# Binding the strand edges of a DUF5104 protein

An exposed strand edge poses a chemical problem: a binder must line up with its backbone hydrogen-bond donors and acceptors while also fitting the side chains alongside. Here the edges belong to a DUF5104 domain-containing protein from Oscillospiraceae, and the partner is a 65-residue minibinder. All structures and binding effects are computed, not measured, and may be mistaken.

Target: MKLRNINRGLVLGGVLALGVVCYTVYDNNQFKTSKPEIEQTMRDYIADLTSANVGSSDKLKSQLTDFVNKHYADYTTSDNEYASSKSGLLEEINQAEVAAQGGDITSAEYDIKEMSINKSGADGAKVTMIYNVCYDVSKGDPTFLTTNGISTMTSGNYTNSDNYEPSTSSYKAIFSYENAEFYLLRTSDGWKIATSSDYGYGEDYNFDDNNSDSVADESKAESEIVPDSSAENTDSEGADSVE

Starting binder: MIEVEAELDGDEVYVEIRYPRGTRLNLIFPADVKQVRVRDPNNGKRYEVRLRVADGSVDTEVTEL

A model of the two together, with the target as the first chain:
């Protein structure tokens, strides 16, 4: 391009646009080098979650508390008004009724089928996952943590309307998560989970006009700041997760 | 509303519970279990699935609690 064909306004506009493109390329390249670390973070998260659910009921709350403190971002100082999933999960663990009469998960296995890792802001990532978890239950009604909070299963028989008899035999419970969604933040201690869900809200949440909760999808705001280069936030774009 | 399918295989009952947003729960337990209570992780709604094993098949009845 010859300079004589460019007025001052076009030159200034071109320099600003080039500056934005260069930053975007640099920032995207830095994110690409982070993908293996984010993948390992999520693999460790699923392994630790399933392991933290295994064991005796009297140790369960401390195991789950340690798990949440290890993996979740702490946005809270002394008076933080907003909490990640962390504060909600810790509250549910604290309030959980852990059956005193058994219902232990004795072993756990997991299988991560797919993992899609997309940039979400300068220090953030959106991860979507398809995975299975298999719990072996010795008997009774276990309490366990999911990405959405404390859950229970009850399997057994009523001898009458008032008398529930938990299962006395071992059984398997296999959870298949097809829409799990995580937002991660880069911290000084590595990548941490800011929010986690068994469901992705972005695709199924919009039941009517009031969907401002889609603001939790930081990908949209990121696209408006960075020149729109793609729909890289779609989960169908060649998930390159290694299993 | 959950969807439930159940099948008997030998002495075990296989129950598949499909939640509206794609999560599935598969339970494999002895055929003498008469009911299972589960919670939808998205909205917290609780369900009871009653099981009746007869003639090599299993029938289900779902009730929201």
């Amino acid at each position: 391009m010859k300079l004589r064909n460019i007025n001052r306004g076009l030159v200034l506009g071109g320099v600003l646009a080039l500056g934005v493109v260069c930053y975007t390329v640099y920032d995207n390249n830095q994110f690409k080098t982070s993908k293996p670390e984010i993948e390992q973070t999520m693999r460790d998260y699923i392994a630790d979650l399933t392991s933290a659910n295994v064991g005796s009921s009297d140790k369960l709350k401390s195991q789950l508390t340690d798990f949440v403190n290890k993996h979740y971002a702490d946005y809270t100082t002394s008076d933080n008004e907003y909490a990640s999933s962390k504060s909600g999960l810790l509250e549910e663990i604290n309030q959980a009724e852990v059956a005193a009469q058994g219902g232990d998960i004795t072993s756990a296995e997991y299988d991560i089928k797919e993992m899609s890792i997309n940039k979400s802001g300068a220090d953030g990532a959106k991860v979507t996952m398809i995975y299975n978890v298999c719990y072996d239950v010795s008997k009774g009604d276990p309490t366990f943590l999911t990405t959405n909070g404390i859950s229970t299963m009850t399997s057994g028989n009523y001898t009458n309307s008032d008398n529930y008899e938990p299962s006395t035999s071992s059984y398997k419970a296999i959870f298949s998560y097809e829409n799990a969604e995580f937002y991660l933040l880069r911290t000084s201690d590595g990548w941490k989970i800011a929010t986690s869900s068994d469901y992705g809200y972005g695709e199924d949440y919009n039941f009517d006009d009031n969907n401002s909760d889609s603001v939790a999808d930081e990908s949209k705001a990121e696209s408006e700041i960075v020149p729109d280069s793609s729909a890289e936030n779609t989960d169908s774009e060649g998930a390159d997760s290694v299993e | 509303m959950i969807e439930v399918e159940a099948e008997l295989d030998g002495d075990e009952v296989y129950v598949e519970i499909r939640y509206p947003r794609g999560t599935r729960l598969n339970l494999i337990f002895p055929a003498d279990v008469k009911q299972v209570r589960v919670r939808d992780p998205n909205n917290g709604k609780r369900y009871e699935v009653r099981l009746r094993v007869a003639d090599g098949s299993v029938d289900t009845e779902v009730t929201e609690l």

Binder strand 3 pairs with target K172, I174 and S176, and strand 4 with target T154 and G156. Each round mutates the reference, the best design so far.

## Strand 3 and nearby loops

Q: Does L25W gain or lose affinity for the target?

A: It is predicted to lose a great deal. Binder L25, on strand 3, rests against target A173 and F175, whereas the tryptophan variant finds no reliable binding position. The indole is probably too bulky. Leucine stays.

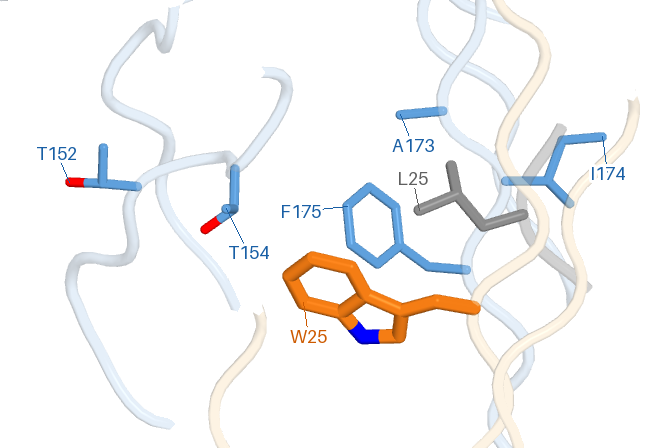
L25W near target A173 and F175, with the old side chain gray, the new one orange and target residues blue. In every panel, a dashed line is a polar contact in that particular model; a bond that most other predictions lack is treated as absent in the text.

Q: Is the T23P, R24K, N42S variant expected to keep, gain or lose binding?

A: It is expected to gain binding, and becomes the reference. Binder loop residues 23 and 42 still touch target Y177 and Y199, respectively. K24 keeps strand 3 paired with target S176 but lacks arginine's salt bridge to E178, and binder P41 loses its hydrogen bond to target N148. These contacts do not explain the gain, though proline may stiffen the loop.

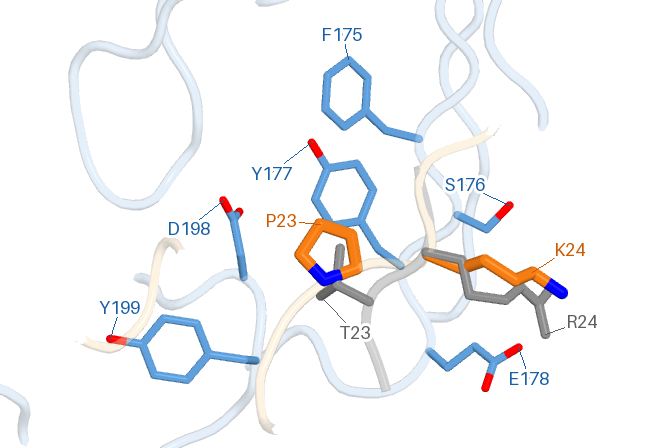
R24K and T23P beside target S176, Y177 and E178.

## The entry to strand 4

Q: What would you expect from V33I, Q35V and R39Q?

A: Expect stronger binding; all three carry forward. Binder I33, in the loop, settles against target G156 and S167, which valine only grazes. On strand 4, V35 keeps its pairing with target G156 and contact with Y158, trading packing on G156 and N157 for Y164. Residue 39 gives up a faint touch on target I150.

Binder D32 and E48 gain hydrogen bonds to target N157 and Y158, respectively, while binder F29 leaves target S155. Better nonpolar packing may help, but no single mutation can take the credit.

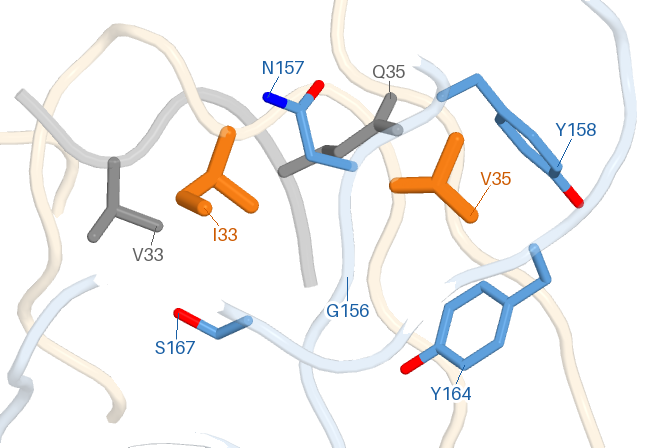
Q35V and V33I with target G156, Y158, Y164 and S167.

## Around target Y171

Q: Compared with the reference, do P23L, L27K and I28E gain or lose affinity?

A: Predicted affinity falls sharply, and the set is dropped. In the reference, binder P23 meets target Y177, L27 meets Y171 and A173, and I28 pairs with K172. The variant has no dependable placement. Burying lysine's charge could be costly, although any of the three may contribute.

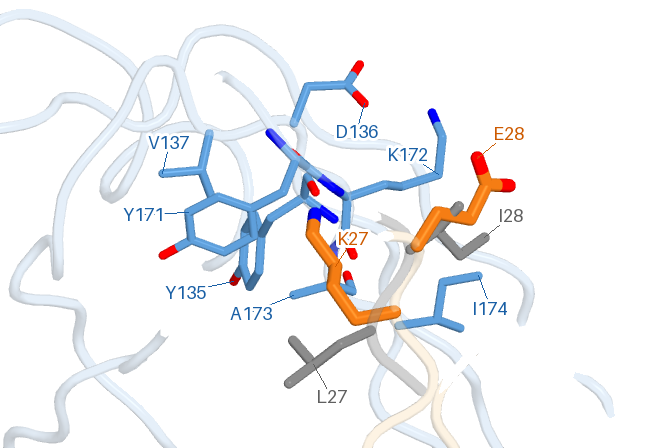
L27K and I28E, laid onto the reference pose, near target Y171, K172 and A173.

Q: Does F29I raise or lower affinity?

A: It raises predicted affinity and joins the reference. Both side chains pack from strand 3 against target Y171, but the binder shifts and its R37 stops packing on target T154. The smaller side chain may let it sit more comfortably; the contacts alone give no clear reason.

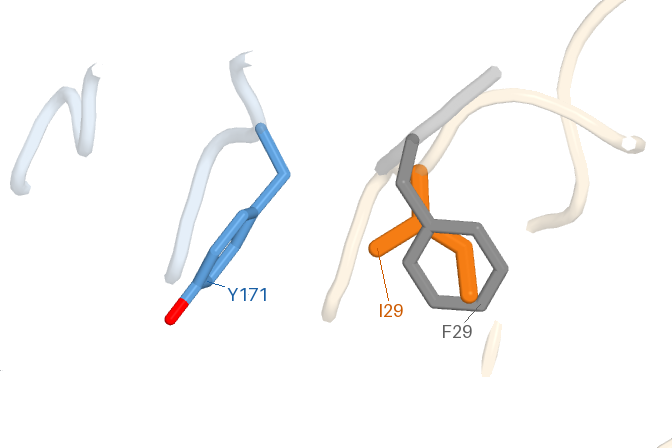
F29I beside target Y171.

## Across the paired strands

Q: Should L27I, K34E and E48K keep, gain or lose binding?

A: They are predicted to lose much of it, so the reference stands. There, binder L27 touches target Y171 and A173, K34 bonds through its backbone to G156 and N157, and E48, on strand 5, hydrogen-bonds to Y158. The variant cannot be placed convincingly. Altered branching or either charge reversal could be responsible.

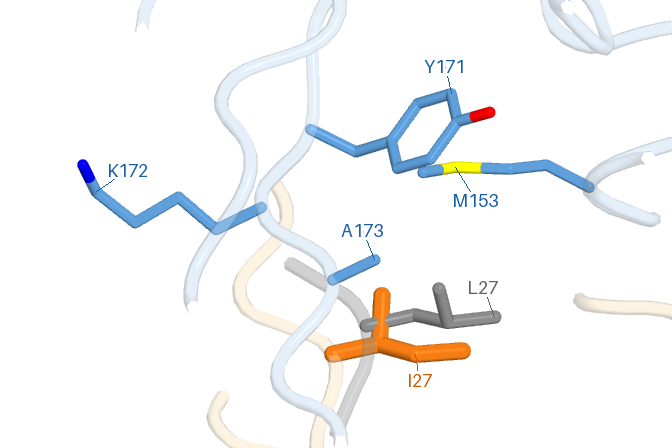
L27I among target M153, Y171, K172 and A173.

Q: What would you expect if L25A, P30G and Q39M were applied?

A: Expect far weaker binding; none is kept. Binder A25 reaches target F175 but no longer A173. G30 loses proline's light touch on target S169 to Y171, and M39 brushes only S151, where glutamine skims I150 to T152. The binder shifts, separating its I33 from target S167 and its R50 from Y158. Lost packing and a looser strand 3 are plausible causes.

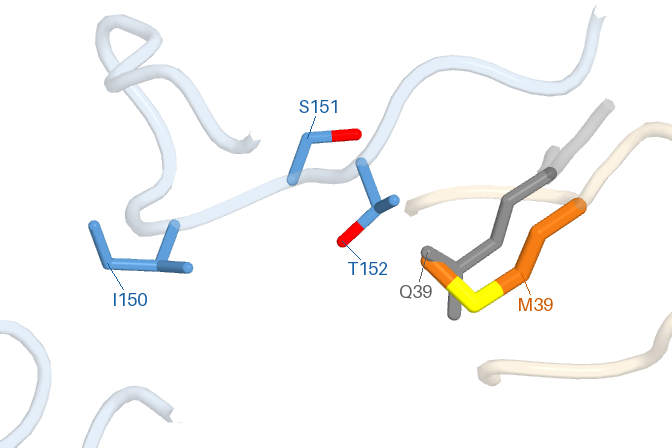
Q39M near target I150, S151 and T152.

Q: Does L25F gain or lose affinity relative to the reference?

A: It loses heavily in the prediction and is set aside. Binder F25 retains target F175 but loses A173. Since phenylalanine is also hydrophobic, this spot seems to select for leucine's shape.

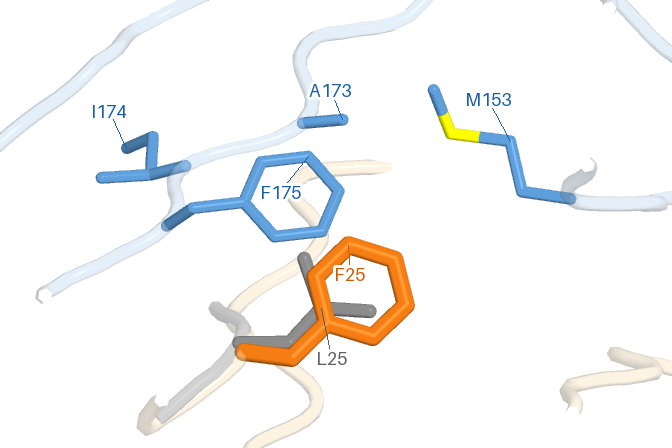
L25F with target M153, A173 and F175.

Q: Does N26K gain or lose affinity?

A: Neither; predicted affinity is about the same, and N26 stays. Lysine adds packing against target I174 and preserves strand 3's backbone pairing with it. That pairing probably matters more than the side chain.

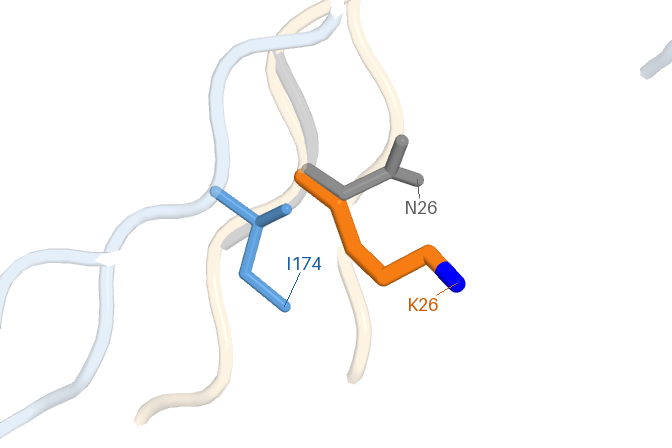
N26K beside target I174.

Q: Is K34G likely to keep, gain or lose binding?

A: It is predicted to keep it, leaving the reference unchanged. Glycine gives up packing on target N157 but maintains the backbone bonds to G156 and N157, while binder R37 regains packing on target T154. The lysine side chain appears dispensable.

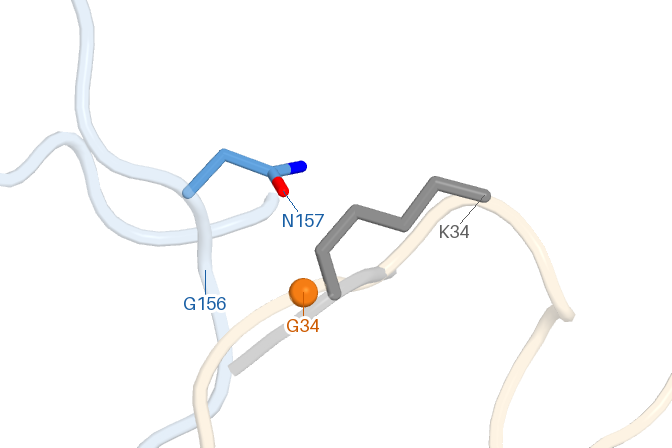
K34G beside target G156 and N157.

## The flanking loops

Q: What would you expect from R21L, P30D and D32Q?

A: Expect much weaker binding; the set is discarded. In the reference, binder R21 lies against target Y199, P30 skims S169 to Y171, and the backbone of D32 bonds to N157. No trustworthy arrangement emerges for the variant, so the contacts cannot identify the cause.

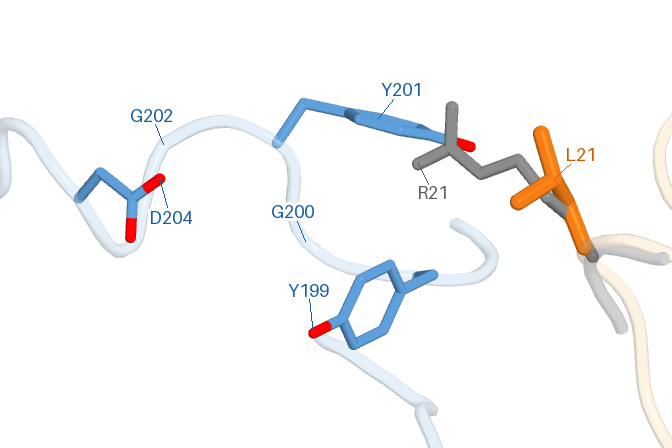
R21L near target Y199, G200 and Y201.

Q: Against the reference, does S42M gain or lose affinity?

A: Neither; modelled affinity is roughly conserved, and serine remains. Binder S42 by now has no lasting target contact, and methionine merely brushes target N148 and Y199, probably burying too little surface to matter.

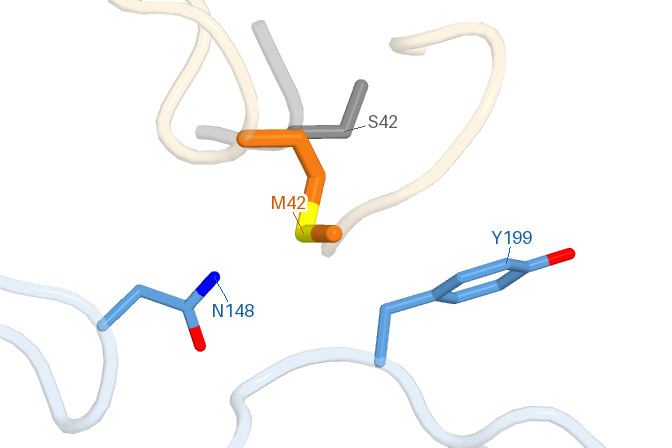
S42M with target N148 and Y199.

## Strand 3 side chains and their neighbours

Q: Do P23A, L25I and I28N raise or lower affinity?

A: They lower predicted affinity greatly and are not adopted. In the reference, binder P23 touches target F175 and Y177, L25 touches A173 and F175, and I28 lies along K172. How the variant would sit is uncertain. A more flexible loop, different branching at 25 and polarity at 28 could each disturb the fit.

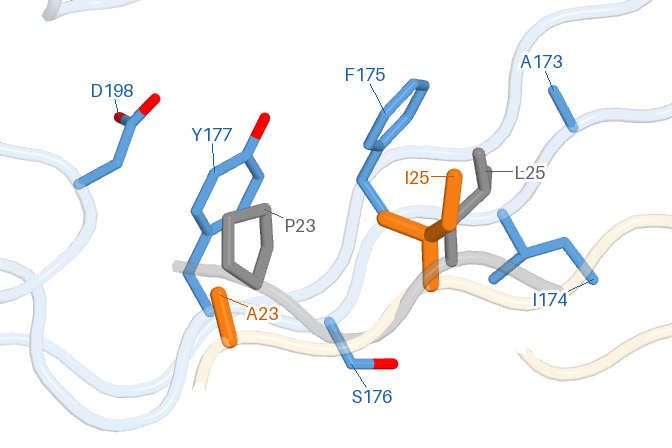
P23A and L25I, laid onto the reference pose, near target A173, F175 and Y177.

Q: Should I28V keep, gain or lose binding?

A: It is expected to keep it, and I28 stays. Valine preserves both backbone pairing and packing with target K172. Both residues are beta-branched and favor strands, which may explain the tolerance.

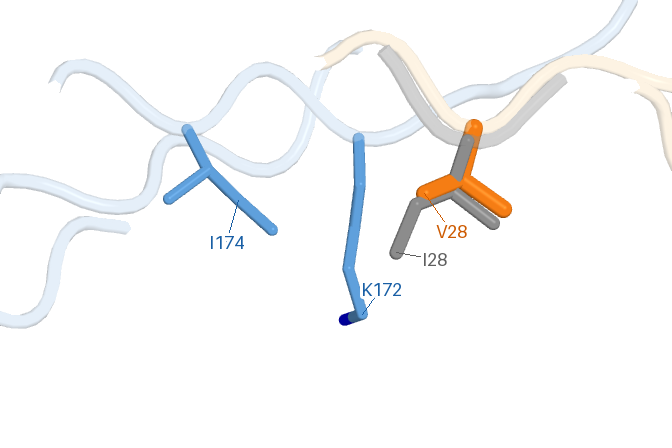
I28V beside target K172 and I174.

Q: What would you expect from L27I, D32E and E48D?

A: Expect weaker binding, so the reference holds. Binder I27 keeps target Y171 but loses A173. E32 hydrogen-bonds to target S169 instead of N157, and the shorter D48 still bonds to Y158 but no longer packs against it. The binder shifts, and its L25 also leaves target A173. Together, even conservative mutations seem able to unseat the strands.

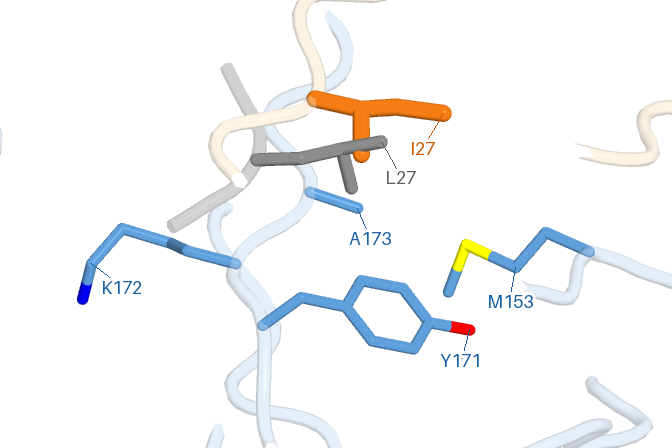
L27I with target M153, Y171 and A173.

## What this target wants

The best design comes from the F29I round and carries T23P, R24K, F29I, V33I, Q35V, R39Q and N42S. Its predicted binding is far better than that of the starting binder.

Final binder: MIEVEAELDGDEVYVEIRYPRGPKLNLIIPADIKVVRVQDPSNGKRYEVRLRVADGSVDTEVTEL

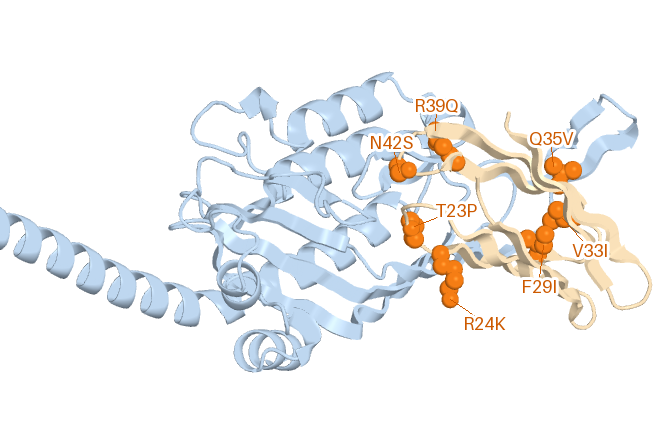
The final complex, with the target pale blue, the binder pale orange and side chains that differ from the start as orange spheres.

The predictions favor backbone pairing along both edges: binder 24, 26 and 28 with target S176, I174 and K172, and binder 34, 35 and 37 with target G156 and T154. Some side chains there can vary, as N26K, I28V and K34G suggest.

They also favor closely fitted nonpolar groups. The clearest cases are leucine at binder 25, against target A173 and F175, and isoleucine over phenylalanine at 29, against target Y171. Support for binder P23, L27, I33 and V35, and for glutamate at 48 reaching target Y158, comes only from grouped mutations.

Avoid large aromatics at binder 25. Be cautious about shrinking that leucine, changing the branching at 25 or 27, placing charge at 27 or 28, or reversing it at 34 or 48, since each occurs in a combination predicted to weaken binding.